# Fitting a nanobody to a cupin surface

A surface that mixes hydrophobic side chains, charged groups and exposed backbone poses a chemical problem: a binder gains by covering the greasy parts, but pays for every polar group it strips of water and leaves unpaired. Here that surface belongs to an archaeal cupin domain-containing protein, and the binder is a nanobody. All structures and binding effects are computed, and none is measured.

Target sequence: MEDVVVVRKGESKKTINLGAGPIRLLAKSETLEGMTVEIEPGKGIPKVYSHEGEEIRIVLEGEIEVEVSGKKYLLKQGDVMWQKSKLLHKIRNPGKKKAVYFSVDIPPSLEW

Starting nanobody: QVQLQESGGGLVQAGGSLRLSCAASGITFDNYAMAWYRQTPGKQRERIAIIFTEELTGYVDSVKGRFTISRDDAKNTMYLQMNSLIPEDTAVYYCNLISYDFDPDEDFWGRGTQVTVSS

The predicted pose of the binder on its target:
Amino acid sequence: MEDVVVVRKGESKKTINLGAGPIRLLAKSETLEGMTVEIEPGKGIPKVYSHEGEEIRIVLEGEIEVEVSGKKYLLKQGDVMWQKSKLLHKIRNPGKKKAVYFSVDIPPSLEW
Amino acid sequence: QVQLQESGGGLVQAGGSLRLSCAASGITFDNYAMAWYRQTPGKQRERIAIIFTEELTGYVDSVKGRFTISRDDAKNTMYLQMNSLIPEDTAVYYCNLISYDFDPDEDFWGRGTQVTVSS
Repeated sequence: MEDVVVVRKGESKKTINLGAGPIRLLAKSETLEGMTVEIEPGKGIPKVYSHEGEEIRIVLEGEIEVEVSGKKYLLKQGDVMWQKSKLLHKIRNPGKKKAVYFSVDIPPSLEW
Repeated sequence: QVQLQESGGGLVQAGGSLRLSCAASGITFDNYAMAWYRQTPGKQRERIAIIFTEELTGYVDSVKGRFTISRDDAKNTMYLQMNSLIPEDTAVYYCNLISYDFDPDEDFWGRGTQVTVSS
């Protein structure tokens, strides 16, 4: 069991890409799960979530539009958003260049 | 044009097992995540399992360890293996295809299959 894990920029424990850009799974413990998500211009992450817990995200590059319970929020680089995970949400890149955000889910929501 | 059809539901005693199937026509699974939801009367549908790839899945706590989602892209079929069933698992179960394209209106659902777990 590891007490400290370092994941270097551009690396991941697991990477998937389902057509919107790479999702890099970085860290997972019993209590939290961290990932970066890149979204190509005009693409998005569909409504795939409603689960118990909380999540927080920060935009690292570009911008994202997050719709939560029907209300839209434009997040620019450096902006931070927290939400209850049970609120239905979707995220897209409305811009002309790639967007990147880092996200932490508490508790973990994925098996990997 | 795209159609999803669930099967494998029914009545089962507590502790038993069922395997649900969701067959798709009019589409290939290559660029979709897939999920199982369930709904009891008077409550909203709840996503209980999701599969992005055979190597990346997610489950709600109430089914983790008991249910296994899988997909067979060659057969255009998704499965939910349900073991150690309890009466609280009684619900209508729906399959769902989830597009990663920007079109939010491409959200496909099956008609549902009833699962009833007796004590």

Numbering runs sequentially along each chain and follows no antibody scheme. Every mutation is in the binder, and each mutant is built on and compared with the baseline, the best design so far.

## The binding loops

Does D101S compromise recognition of the target?

Prediction: No, recognition is essentially unaffected. The mutation removes a negative charge from CDR3, the third binding loop, and the serine finds no lasting partner. The starting design has no reliable placement on the target, so there are no earlier contacts to compare.

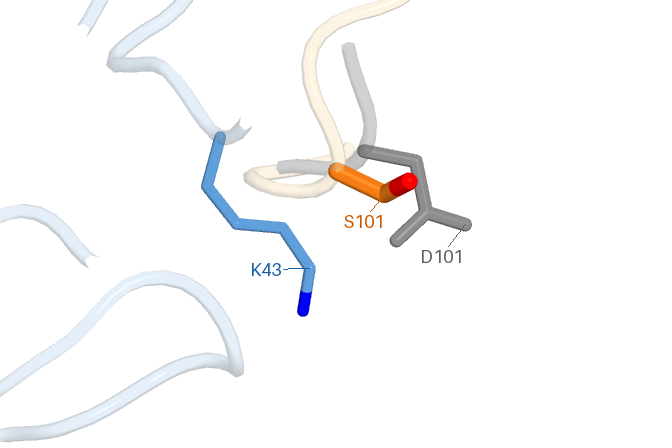
D101S near target Lys43, with the old side chain gray, the new one orange and the target blue. Each close-up shows one of several predicted models, with close polar atoms joined by dashes; the text follows the consensus of the predictions, so the two can differ.

Is the I50F mutant worth synthesizing if the goal is tighter binding?

Prediction: No, it probably binds worse. A branched aliphatic side chain in CDR2 becomes a larger aromatic one. Neither version docks convincingly, so contacts cannot explain the loss.

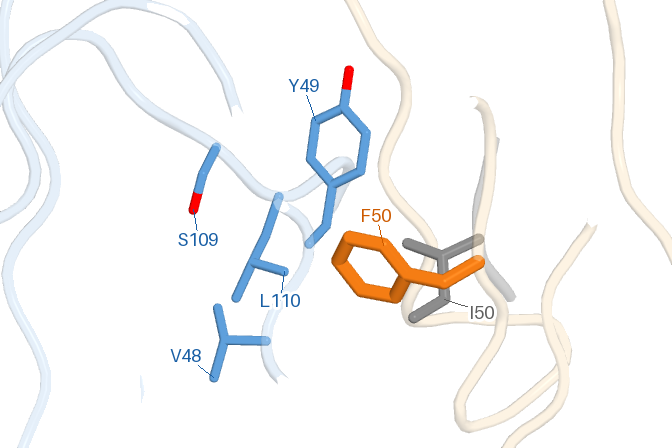
I50F with target Val48, Tyr49, Ser109 and Leu110.

Would the N31I/E55W mutant bind less well than the baseline?

Prediction: No, about as well. An amide in CDR1 and an acid in CDR2 both become hydrophobic, yet the added greasy surface leaves the binder's position uncertain.

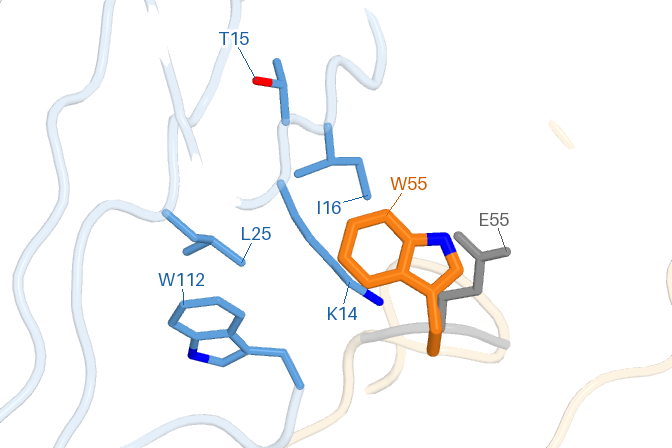
E55W with target Lys14, Ile16 and Trp112.

Would S99I likely compromise the binder's hold on the target?

Prediction: Yes, the hold likely weakens. CDR3 trades a small hydroxyl side chain for a bulkier hydrocarbon. With no dependable geometry before or after, the cause stays open.

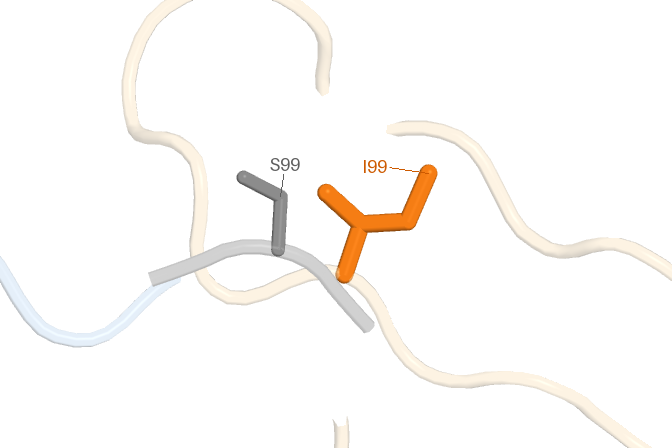
S99I, with no target residue close enough to draw.

If G58E were the only difference from the baseline, would binding remain the same?

Prediction: No, it would decrease. Replacing this CDR2 glycine adds both length and negative charge. Either could be unwelcome, but the complex remains too uncertain to tell.

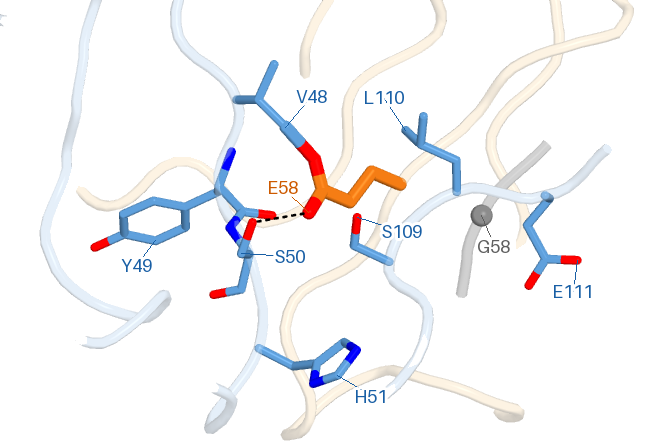
G58E with target residues including Val48, Ser109 and Glu111.

Do T57D and S99I together compromise recognition?

Prediction: Yes, recognition is compromised. An acid enters CDR2 alongside the isoleucine in CDR3, and no clear binding mode emerges. Because S99I is unfavorable alone, the aspartate cannot be singled out for blame.

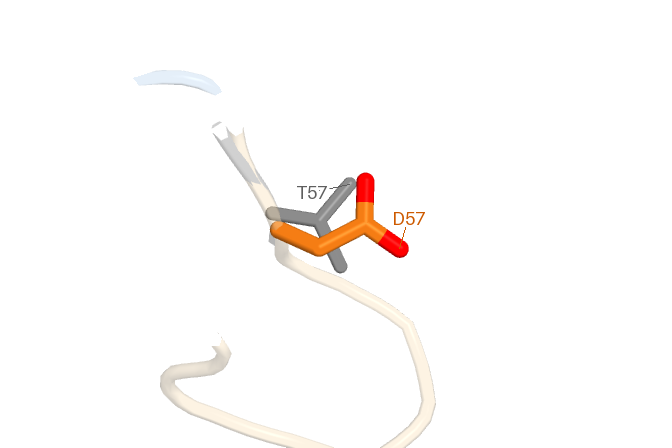
T57D, with the old binder laid onto the new pose and no target residue close enough to draw.

Is the T57F mutant worth making for tighter binding?

Prediction: Probably not; binding looks unchanged. An aromatic ring in place of this CDR2 threonine does not settle the docking, and the starting design remains the baseline.

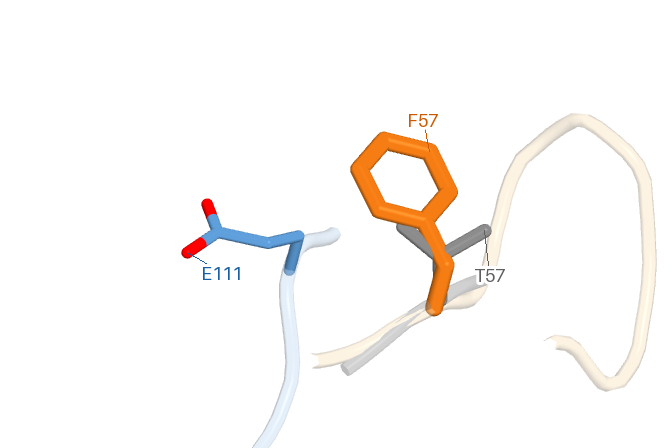
T57F with target Glu111.

Would the G58S mutant bind less well than the baseline?

Prediction: No, it would bind far better. The binder now takes a defined position, with its Ser58 resting against target Val48 and hydrogen bonding to the backbone of target Ser109. Since glutamate here fares worse than glycine, the likely requirement is a small, neutral side chain that can donate a hydrogen bond. G58S is carried forward.

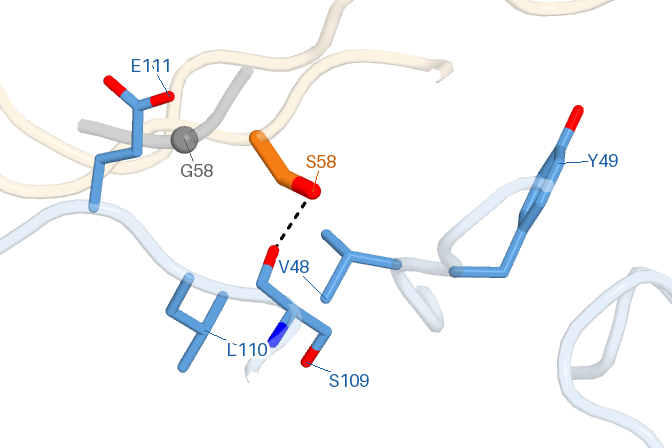
G58S with target Val48, Tyr49, Ser109, Leu110 and Glu111.

## Aromatic rings and charges in CDR2 and CDR3

Would F102D likely compromise the binder's hold?

Prediction: Yes, and severely. In CDR3, Phe102 lies against target Gly44, Ile45, Lys90 and Arg92, whereas aspartate only grazes Lys90. Binder Phe52 and Ile98 also lose contact with target Pro46, and the binder's framework Arg47 loses its hydrogen bond to the backbone of target Lys47. Nearby positive charges apparently do not guarantee a place for an acid.

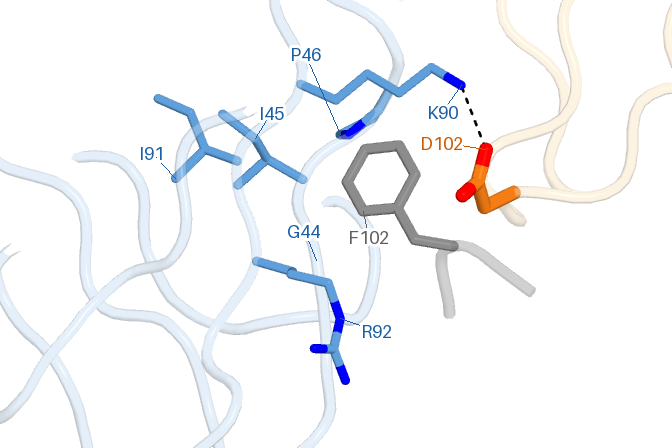
F102D with target residues including Gly44, Ile45, Lys90 and Arg92.

If F52L and E55A were the only differences from the baseline, would binding remain the same?

Prediction: No, it would decrease sharply. In the baseline's CDR2, Phe52 covers target Leu18 and Pro46, while Glu55 forms a salt bridge with target Lys14. With both ring and charge removed, the binder has no well-defined placement. This mutant alone cannot separate the two effects.

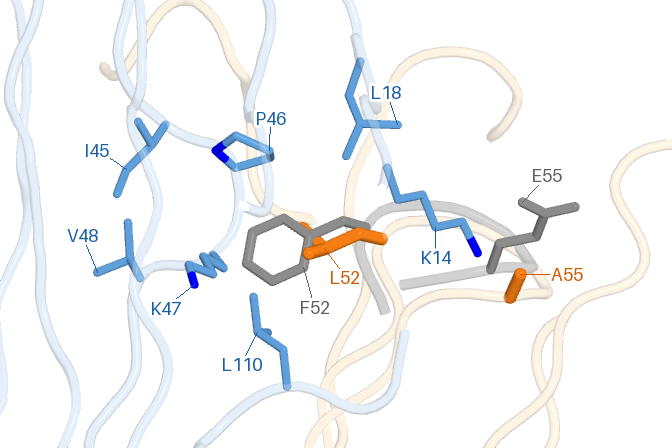
F52L and E55A with target residues including Lys14, Leu18 and Pro46.

Does E55G compromise recognition of the target?

Prediction: No, recognition is about the same. The salt bridge to target Lys14 disappears, and glycine merely brushes target Glu111. In possible compensation, binder Glu54 touches target Asn17 and hydrogen bonds to its backbone, while binder Leu56 reaches target Ile23. This casts suspicion on F52L in the previous mutant, although glycine and alanine need not behave alike. The baseline keeps Glu55.

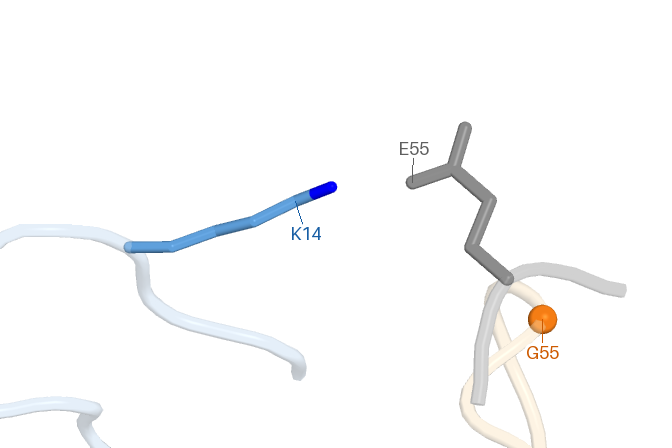
E55G with target Lys14.

Is the I50T/D101L mutant worth synthesizing for tighter binding?

Prediction: No, it probably binds far worse. In the baseline, CDR2's Ile50 touches target Val48, and CDR3's Asp101 forms a salt bridge with target Lys43. Threonine offers less hydrophobic surface and leucine has no charge, so either could explain why the docking becomes unreliable.

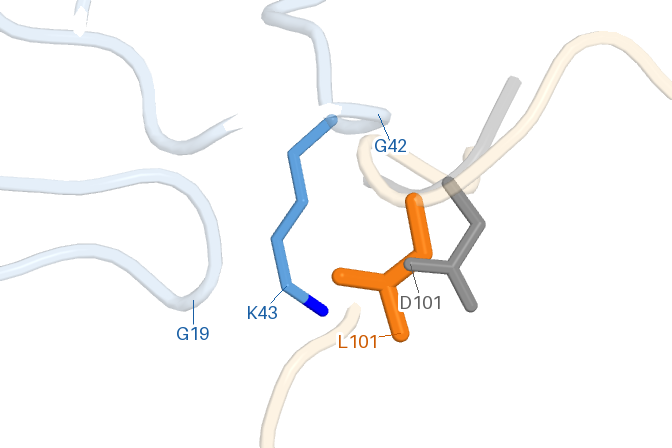
D101L laid onto the earlier design's pose, with target Gly19, Gly42 and Lys43.

Would the D101S mutant bind less well than the present baseline?

Prediction: Yes, far less well. Serine cannot replace the charge pairing with target Lys43, and the binder loses its defined position. The same mutation is neutral in the starting design, presumably because a salt bridge matters only once the binder sits where it can form. A mutation's effect can depend on the sequence around it.

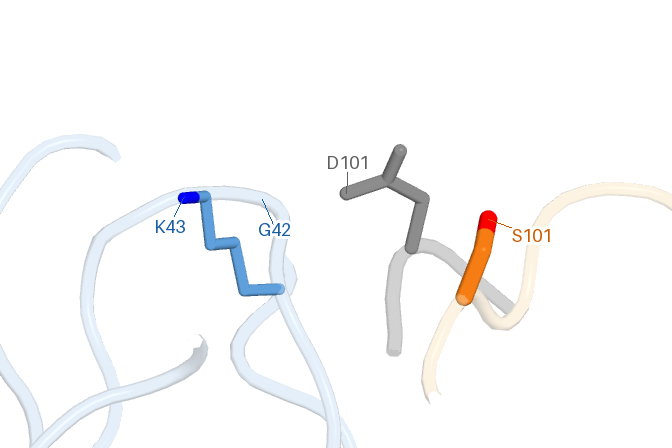
D101S with target Gly42 and Lys43.

Would I98E likely compromise the binder's hold?

Prediction: Unlikely; the hold would probably tighten. In CDR3, Ile98 touches target Pro46, and glutamate keeps that contact while reaching target Lys47. Its methylene groups plausibly preserve the packing as its acidic tip complements the lysine. Elsewhere, binder Leu56 gains contact with target Ile23, and binder Phe102 with target Asn93. I98E joins G58S in the baseline.

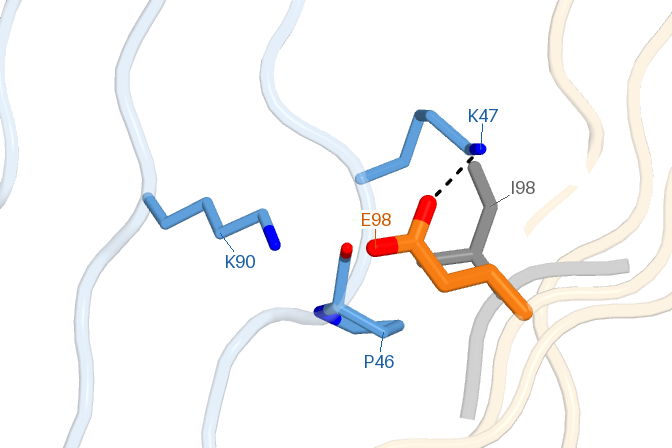
I98E with target Pro46, Lys47 and Lys90.

## Nonpolar side chains in CDR3 and CDR2

If F102A were the only difference from the baseline, would binding remain the same?

Prediction: Yes, roughly the same. Binder Phe102 now lies against target Gly42, Lys43, Arg92, Asn93 and Pro94, with a backbone-to-backbone hydrogen bond to Gly42. Alanine gives up Asn93 and Pro94 but retains the rest, suggesting that the ring is dispensable in this setting. The mutation is not carried forward.

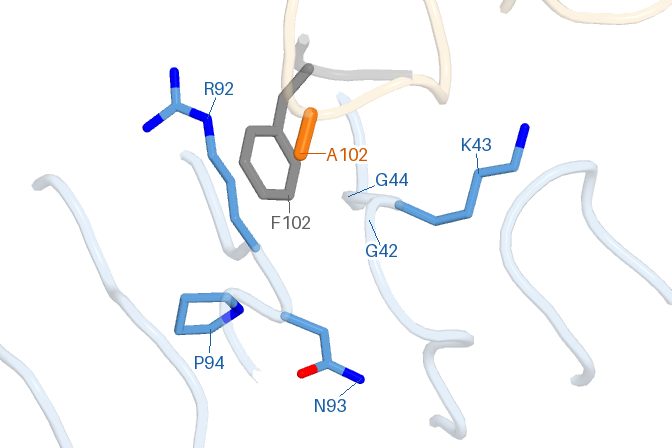
F102A with target residues including Gly42, Lys43, Arg92 and Pro94.

Does L56W compromise recognition of the target?

Prediction: Yes, recognition is badly compromised. Leu56 in CDR2 nestles among target Ile16, Ile23, Leu110 and Trp112, and with tryptophan there no trustworthy complex forms. Both side chains are hydrophobic, so the large, rigid indole probably fails on size or shape.

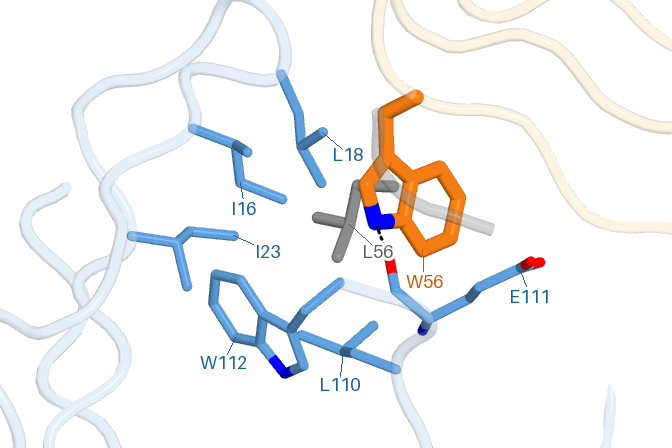
L56W with target residues including Ile16, Ile23, Leu110 and Trp112.

Is the T53V/F102I mutant worth synthesizing for tighter binding?

Prediction: Yes, likely worth it. In CDR2, valine swaps threonine's hydroxyl for a methyl group, and its contact shifts from target Ile16 to Leu18. In CDR3, isoleucine keeps the backbone hydrogen bond to target Gly42 and all of phenylalanine's neighbors except target Asn93. Branched hydrocarbons may suit both spots, but neither mutation is tested alone, so neither can claim the gain. Both enter the baseline.

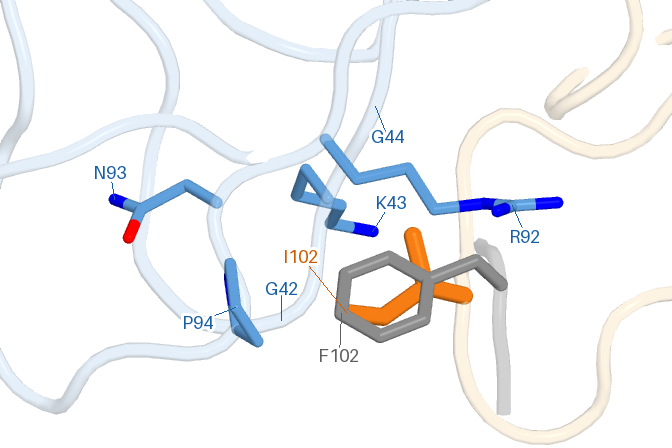
F102I with target residues including Gly42, Lys43, Arg92 and Pro94.

Would the L56N mutant bind less well than the baseline?

Prediction: Yes, less well. Asparagine leaves the cluster of target Ile16, Ile23, Leu110 and Trp112 and touches Leu18 instead. Binder Val53 loses target Leu18, binder Glu55 loses target Ile16, and the backbone hydrogen bond between binder Thr57 and target Glu111 breaks.

New contacts do not make up the difference: binder Glu54 meets target Asn17, binder Lys64 forms a salt bridge with target Glu111, and binder Tyr100 hydrogen bonds to the backbone of target Leu18. Taken with the tryptophan result, this suggests that the cluster prefers a side chain both nonpolar and moderate in size. Leucine stays.

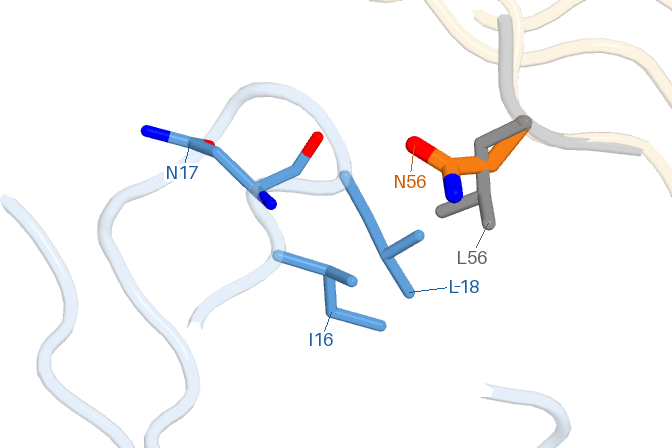
L56N, with the old binder laid onto the new pose, beside target Ile16, Asn17 and Leu18.

## The whole interface

The best design overall carries T53V, G58S, I98E and F102I. It is predicted to bind far better than the starting nanobody, although confidence in its modelled interface is only moderate.

Final nanobody: QVQLQESGGGLVQAGGSLRLSCAASGITFDNYAMAWYRQTPGKQRERIAIIFVEELTSYVDSVKGRFTISRDDAKNTMYLQMNSLIPEDTAVYYCNLESYDIDPDEDFWGRGTQVTVSS

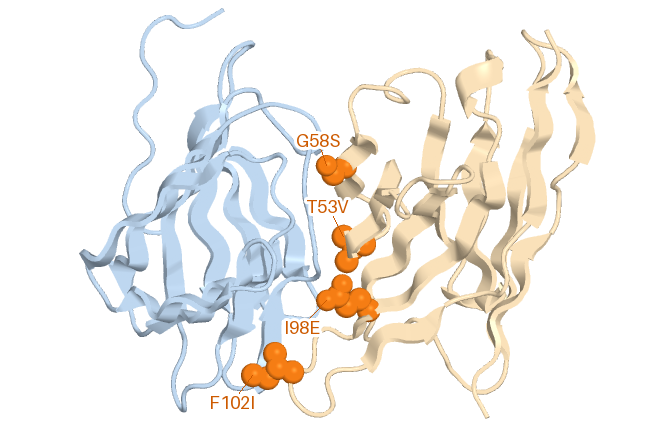
The final complex, with the target pale blue, the binder pale orange and side chains that differ from the start as orange spheres.

In CDR2, the predictions favor a small hydrogen bond donor at position 58, facing the backbone of target Ser109, and a medium-sized aliphatic side chain at 56, among target Ile16, Ile23, Leu110 and Trp112. Binder Phe52 covers target Pro46 and Val48, and binder Val53 meets target Leu18, though the evidence for each comes from paired mutations.

In CDR3, they favor acids placed against the target's basic residues. Binder Asp101 pairs with target Lys43, and in the final model binder Glu98 forms salt bridges with target Lys47 and Lys90. Position 102 bonds through its backbone and accepts nonpolar side chains of several sizes. Two untested binder residues also contribute contacts: Asp105 pairs with target Lys90 and Arg92, while Tyr100 lies across target Leu18, Gly19, Ala20 and Pro46.

The changes to avoid in the binder are glutamate at 58, tryptophan or asparagine at 56, loss of the charge at 101 and aspartate at 102. Added bulk at 50 or 99 is also disfavored, at least in the starting design. For this target, the predictions favor closely sized side chains in CDR2 and well-placed negative charges in CDR3.